How does an antibody grip a mostly helical surface where acidic side chains sit among polar, aromatic and aliphatic ones? Burying a charged or polar group costs it its water, so each contact has to repay that loss. This is the problem posed by a site on a DUF1311 domain-containing protein.

Target sequence: MRAYILTIALALSTSSSFAVSTCDSMPTKNQRMDCWSNLIGDYQREAEEYAFAVQESKKVPANVKHAVEEKHQAISNDANARCRKDELGYPENTCYIQQIQMFKDFTYKQTSKFGVPDKRLN

Starting antibody Fv: VH: EVQLVESGGGLVKPGGSLRLSCAASGFTFYLYDMSWVRQTPEKRLEWVATISRGGTDTYFPDSVQGRFTISRDNAKNSLYLQMNSLRAEDTAVYYCARISSFFMLGGFDSWGQGTTVTVSS VL: DIVMTQTPLSLSVTPGQPASISCKSSQSLLSSDGRTYLNWYLQKPGQSPQLLIYLASRRFSGVPDRFSGSGSGTDFTLKISRVEAEDVGVYYCLQSLNSPPTFGGGTKVEIK

This is the structural model for those sequences.
């Protein structure tokens, strides 16, 4: 699954839209759910690494670290509150990814002036 | 709101079997690793099993390895614990628990109400 | 297995006064990734455990700021700056650095 997703992203696309389309092309419901789970897992890991980089910074003020951590913890609840639901009652996967990207954007805006590397694109 | 509801506990004789279920709602279940944690009559908390979000990786302590199986059905928002060859020391309240994030493993950030398993002659 | 030792086993606190709970691990909980894998939980009477503190010092969402975690290596402390009636229960620490993750034996907090 991971190698398939990475291969598709590298071979087919300079954009995540192509990887997203590939998940919806899987023939069974469980395969589509597994594909989405792995893809969203990659975005979640990126968000966690960004949040960790903020927490490890010696230059970011404590109140900013707290705000980033609160926003990070809120992603799941925000998706549940803001996103249209799929047939199983879950936030639509693309909307969930958008909530993760909004967290990365928030983190960039709050922390870039303190020298935290921009991790929005990885 | 995150909800985890366990069921399937009961009284069973040593050597017997039980299957516990956990119904999840209020969050995207298939994006989370899940665990079972038990609380003994002495109120000690013990980790029992973990399953990855995709269901492909499972982990157990030596005390239950080979006797317990963990599984999930992501289409049904359900987590299961199959307990075989039960012993008196397996008597506990069994909790379904959600793991908070992949990189910050070990944070059980939501717990169900628990279901009681009693192993007694 | 990493042994987690909590002290005291119980404590009685006058409402509004501070409380402090210690957790000591048999080996360092600092990972090579720079994280310290130590959590604190509260189990109120008749309830399941709830997460208070993760990564030694970070408050989980919705946890009041009167709760704070500190410590490093093998020695950890949970502090409650002003104990309220709703803080009654058993507090547990958890290490998740090594499998199996292991809990402390618990510290019962009650109001006198």
């Amino acid at each position: 699954m991971r190698a398939y997703i990475l291969t598709i992203a590298l071979a087919l696309s300079t954009s995540s839209s192509f990887a997203v389309s590939t998940c919806d092309s899987m023939p069974t419901k469980n395969q589509r759910m597994d594909c989405w789970s792995n893809l969203i897992g990659d975005y979640q890991r990126e968000a966690e690494e960004y949040a960790f980089a903020v927490q490890e910074s010696k230059k970011v003020p404590a109140n900013v670290k707290h705000a980033v951590e609160e926003k990070h913890q809120a992603i799941s609840n925000d998706a549940n509150a803001r996103c249209r639901k799929d047939e199983l009652g879950y936030p639509e996967n693309t909307c969930y990814i958008q909530q993760i990207q909004m967290f990365k954007d928030f983190t960039y805006k709050q922390t870039s002036k303190f020298g935290v590397p921009d991790k929005r694109l990885n | 709101e995150v909800q985890l509801v366990e069921s399937g506990g009961g009284l069973v004789k040593p050597g017997g079997s039980l299957r516990l279920s956990c119904a999840a709602s209020g969050f995207t279940f298939y994006l989370y690793d899940m665990s079972w944690v038990r609380q003994t009559p002495e109120k000690r908390l013990e980790w029992v099993a973990t399953i990855s979000r995709g269901g492909t990786d499972t982990y157990f302590p030596d005390s239950v390895q080979g006797r317990f199986t963990i599984s999930r059905d992501n289409a049904k928002n359900s987590l299961y614990l199959q307990m075989n060859s039960l012993r008196a020391e397996d008597t506990a309240v069994y909790y379904c628990a959600r793991i908070s994030s992949f990189f910050m493993l070990g944070g059980f950030d939501s717990w169900g109400q628990g279901t009681t398993v009693t192993v007694s002659s | 297995d990493i042994v987690m030792t909590q002290t005291p086993l119980s404590l009685s606190v006058t409402p509004g006064q501070p409380a402090s709970i210690s957790c000591k691990s048999s080996q360092s909980l600092l990972s090579s990734d720079g994280r310290t894998y130590l959590n604190w939980y509260l189990q109120k009477p008749g309830q399941s455990p709830q997460l208070l503190i993760y990564l030694a010092s970070r408050r989980f969402s919705g946890v009041p700021d009167r709760f704070s975690g500190s410590g490093s290596g093998t020695d950890f402390t949970l502090k409650i700056s002003r104990v309220e009636a709703e803080d009654v229960g058993v507090y547990y620490c958890l290490q998740s650095l090594n499998s199996p993750p292991t809990f402390g034996g618990g510290t019962k907090v009650e109001i006198k």

All structures and binding outcomes here come from computation, not measurement. Numbering runs sequentially along each chain, and the starting Fv is the first lead.

What does heavy R53K/light Y54F do? Heavy R53, in CDR-H2, grazes target S37, G41 and Q44. Light Y54, a framework residue, rests on target Q73 and hydrogen-bonds to it and to E69.

Prediction: This candidate is predicted to boost binding greatly and becomes the current lead. Heavy K53 settles against target S37, while light F54 stays on Q73 without the hydrogen bonds. The pose shifts, costing heavy Y30 its backbone bond to target S37 and heavy F103 its packing against target E48. The new seating may fit better overall, but neither mutation can be credited alone.

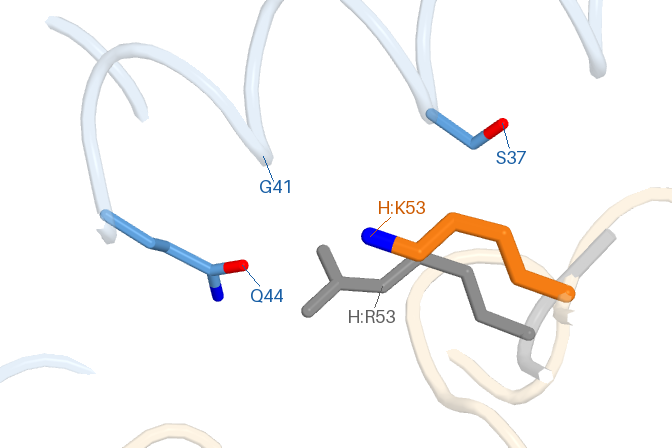
Heavy R53K near target S37, G41 and Q44, with the old side chain gray, the new one orange and target residues blue. Only one of the repeated predictions is pictured each time, with dashes for its possible hydrogen bonds; the description keeps to bonds found in a majority of the models.

How does heavy L31R/F102N compare? In CDR-H1, L31 nestles against target S37, I40 and Y96. In CDR-H3, F102 lies against target H72 and Q73.

Prediction: The pair is expected to diminish binding sharply, and no reliable pose emerges. Replacing two hydrophobic contacts with charged or polar groups probably makes burial too costly.

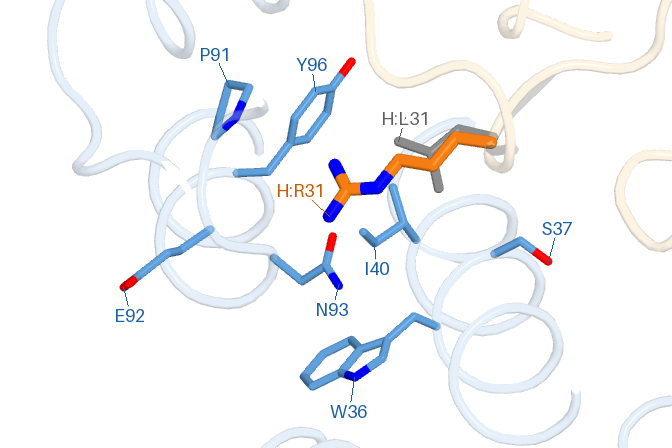
Heavy L31R, laid onto the earlier pose, near target S37, I40 and Y96.

What about heavy F102I/light F54Y? Both phenylalanines contact target Q73, and the heavy one also meets H72.

Prediction: Modelled binding is greatly diminished. Heavy I102 only brushes target Q44, E48 and H72, although light Y54 regains its hydrogen bonds to target E69 and Q73. A branched side chain may be a poor substitute for a flat ring, and the restored bonds do not rescue the pair.

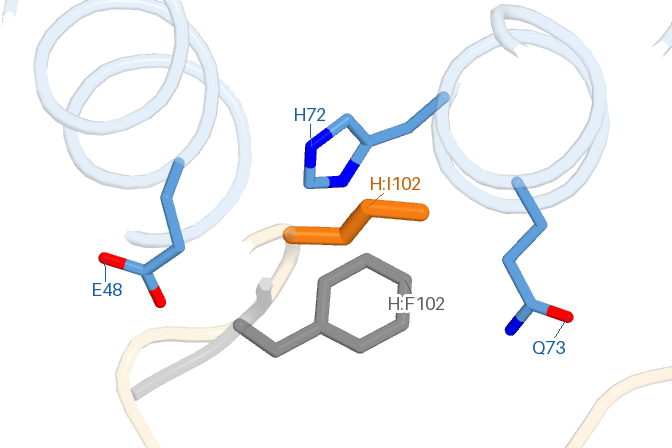
Heavy F102I beside target E48, H72 and Q73.

What follows from heavy L31I/G54Y? L31 contacts target S37, I40 and Y96, while G54 in CDR-H2 hardly reaches target D34.

Prediction: These mutations are predicted to diminish binding. I31 keeps the same partners, and heavy Y54 leans on target D34 and hydrogen-bonds to N38. Heavy Y30 and K53 also gain hydrogen bonds to target S37. The contacts do not explain the loss, though replacing glycine could strain the loop.

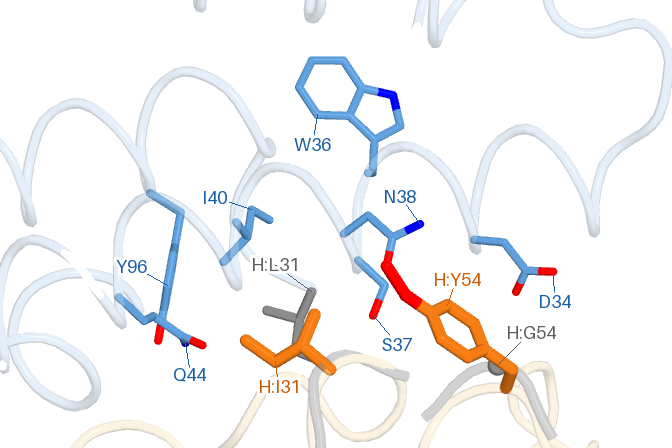
Heavy L31I/G54Y among target D34, S37, N38, I40 and Y96.

How does heavy Y30G/light R59N fare? Heavy Y30 lies against target M33 and hydrogen-bonds to N93. Light R59, in CDR-L2, bonds to target Q73 through its backbone.

Prediction: Expect binding to be much diminished, with no dependable pose. Asparagine could in principle keep a backbone bond, whereas glycine removes both ring and hydroxyl. That makes Y30G the likelier cause, though it is not tested alone.

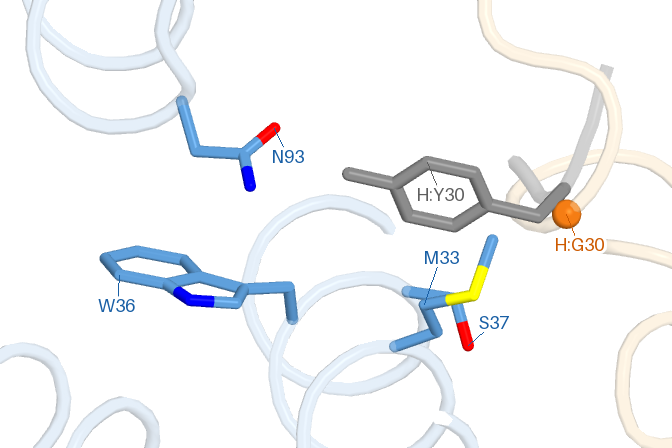
Heavy Y30G, overlaid on the earlier pose, near target M33 and N93.

What is the effect of heavy G54D/F102R? G54 sits at the fringe of target D34, and F102 rests on target H72 and Q73.

Prediction: Computed binding is sharply diminished, and the Fv cannot be placed with confidence. The aspartate may repel target D34, while arginine brings a charge where a ring used to lie.

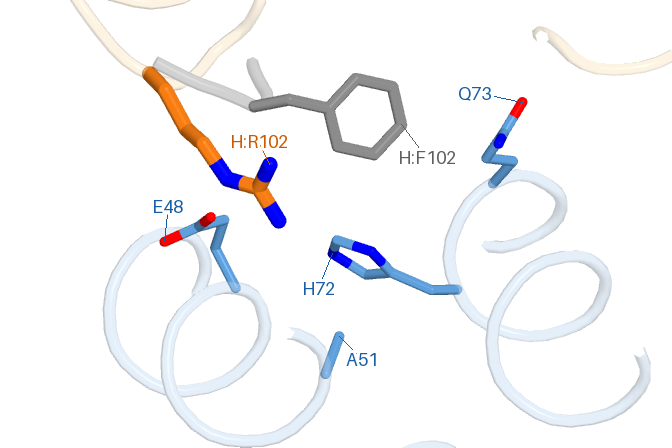
Heavy F102R, set on the earlier pose, near target E48, H72 and Q73.

What happens with heavy K53E/light L55H? Heavy K53 contacts target S37, and light L55 in CDR-L2 skims target E48.

Prediction: This combination is predicted to diminish binding severely and leaves the pose uncertain. Reversing the lysine's charge may be unfavorable along a target helix that carries D34, but the histidine could also contribute.

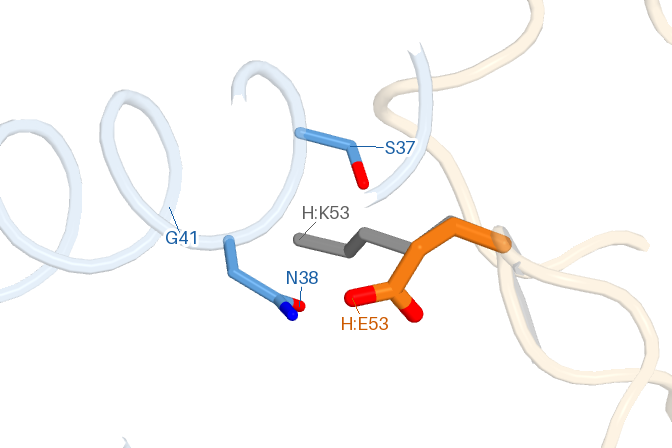
Heavy K53E, laid onto the earlier pose, near target S37, N38 and G41.

And heavy Y30K/K53E? Y30 engages target M33 and N93, while K53 meets target S37.

Prediction: Binding is expected to be greatly diminished, again without a trustworthy pose. Net charge is nearly preserved only in the sense that a lysine remains nearby: the pair adds an acid and removes the ring on target M33. Either change could account for the loss.

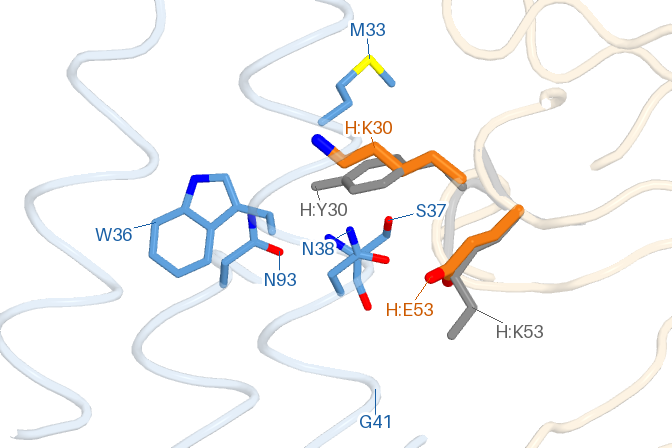
Heavy Y30K/K53E, overlaid on the earlier pose, near target M33, S37 and N93.

Where does light S61N/P101R leave the design? S61, in CDR-L2, touches target Q73 and bonds to it through its backbone. P101, in CDR-L3, makes no lasting target contact.

Prediction: The candidate is predicted to boost binding and becomes the current lead, retaining heavy R53K/light Y54F. Light N61 keeps the Q73 contacts, reaches target E70 and hydrogen-bonds to its backbone. The longer amide offers a plausible explanation. Light R101 has no steady partner, but an indirect contribution, perhaps through charge, cannot be excluded.

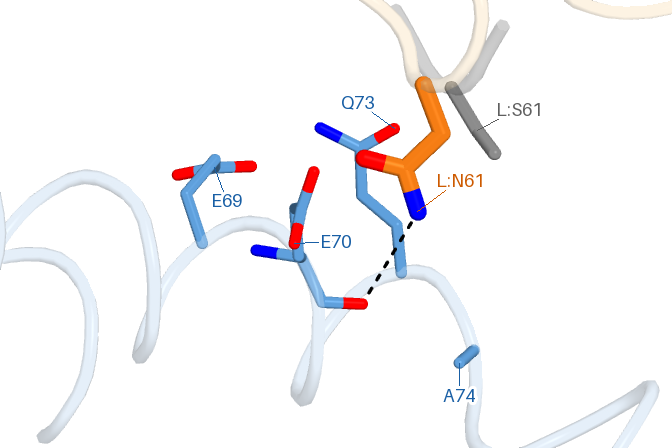
Light S61N beside target E69, E70, Q73 and A74.

What do the two added hydroxyls of heavy F103Y/light F54Y do? Heavy F103, in CDR-H3, lightly touches target E48 and H72, while light F54 rests on target Q73.

Prediction: Together they are computed to diminish binding greatly. Heavy Y103 meets target H72 and Q73, bonding to the Q73 backbone, and light Y54 bonds to target E69 and Q73. Light R58 gains a hydrogen bond to target Q55, but light N61 loses its packing against target E70. The contacts alone do not explain so large a drop; the new bonds may not repay the removal of water.

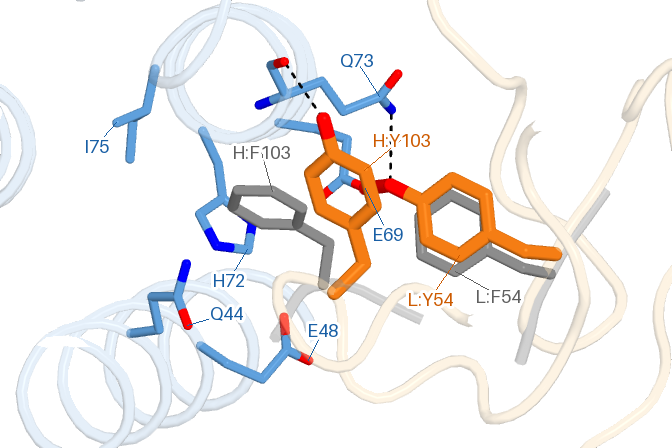
Heavy F103Y/light F54Y around target E48, E69, H72 and Q73.

How does heavy Y30F/G54F perform? In the current lead, Y30 contacts target M33, S37 and Y90 and hydrogen-bonds to N93. G54 just reaches target D34.

Prediction: Modelled binding is diminished. F30 keeps the packing and gains a backbone bond to target S37, but loses the N93 bond. Heavy F54 spreads over target D34, S37 and N38. The missing hydroxyl may matter, as may covering polar groups with a nonpolar ring.

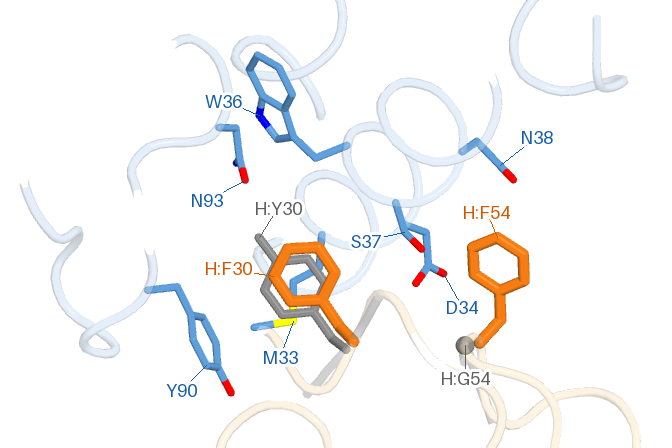
Heavy Y30F/G54F near target M33, D34, S37, N38, Y90 and N93.

What comes of heavy T28Y/L31Y? T28, in CDR-H1, touches target Y90, and L31 fits against target S37, I40 and Y96.

Prediction: The mutations are expected to diminish binding steeply, and no credible pose is found. Two large rings may overcrowd this part of the interface.

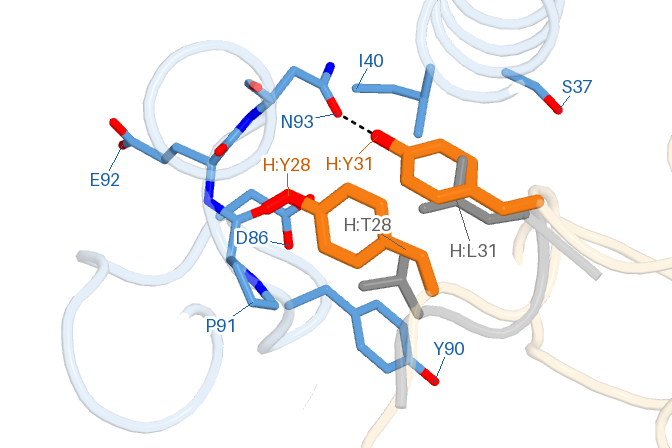
Heavy T28Y/L31Y near target S37, I40, Y90 and N93.

What about light D33E/L55F? D33, in CDR-L1, grazes target F52, and L55 grazes target E48.

Prediction: This pair is predicted to diminish binding. Both new side chains remain marginal contacts, while light R35 loses a salt bridge to target E48. Either larger residue might disturb that arginine, so the cost may be indirect.

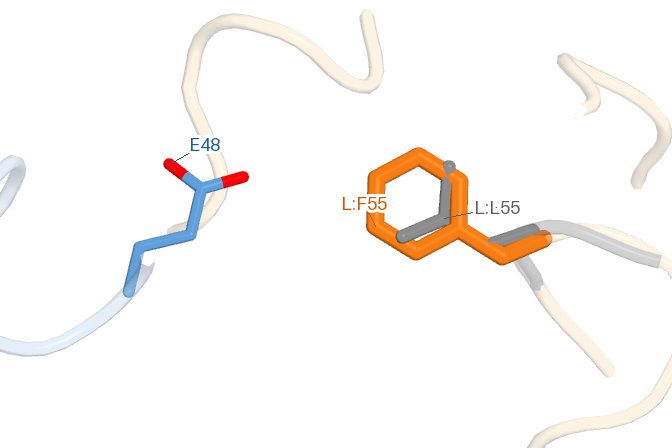
Light L55F beside target E48.

How does heavy F102S/light D33W turn out? In the current lead, heavy F102 lies against target G41 and Q44, and light D33 brushes target F52.

Prediction: Computed binding is greatly diminished, with no well-defined pose. Serine gives up the ring's broad contact, and tryptophan may be too bulky at the edge.

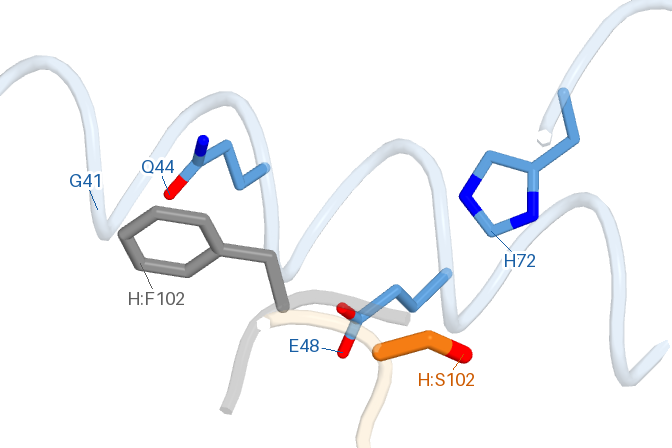
Heavy F102S near target G41, Q44, E48 and H72.

The best design overall carries heavy R53K and light Y54F/S61N/P101R. It is predicted to boost binding greatly over the start, with a confidently modelled interface.

Final sequence: VH: EVQLVESGGGLVKPGGSLRLSCAASGFTFYLYDMSWVRQTPEKRLEWVATISKGGTDTYFPDSVQGRFTISRDNAKNSLYLQMNSLRAEDTAVYYCARISSFFMLGGFDSWGQGTTVTVSS VL: DIVMTQTPLSLSVTPGQPASISCKSSQSLLSSDGRTYLNWYLQKPGQSPQLLIFLASRRFNGVPDRFSGSGSGTDFTLKISRVEAEDVGVYYCLQSLNSPRTFGGGTKVEIK

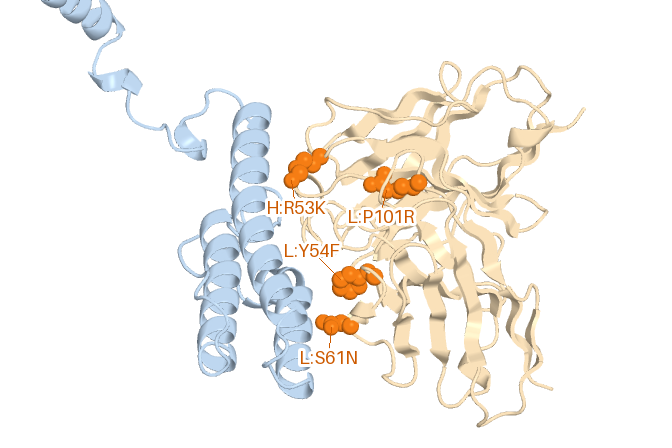
The final complex, with the target pale blue, the antibody pale orange and side chains that differ from the start as orange spheres.

What does this target want? Every mutation was tested with a partner, so preferences at single positions are inferences. On the heavy chain, the predictions favor a tyrosine at 30 that covers target M33, S37 and Y90 and bonds to N93, a leucine at 31 against target I40 and Y96, and a phenylalanine at 102. They also favor lysine at 53 and glycine at 54. Heavy T28 and N77 hold target Y90, and heavy Y32 bonds to target S76.

On the light chain, the predictions favor phenylalanine at 54 against target Q73 and asparagine at 61 reaching the target E70 backbone. Arginines meet the acidic patch, with light R35 bridging to target E48 and E49, and light R58 to E48 and E69.

The predictions argue against acids in CDR-H2, extra bulk at heavy 28, 31 and 54 or light 33 and 55, and losing the rings at heavy 30 and 102. They also warn against adding hydrogen bonds for their own sake, since several candidates gain them and still fall behind.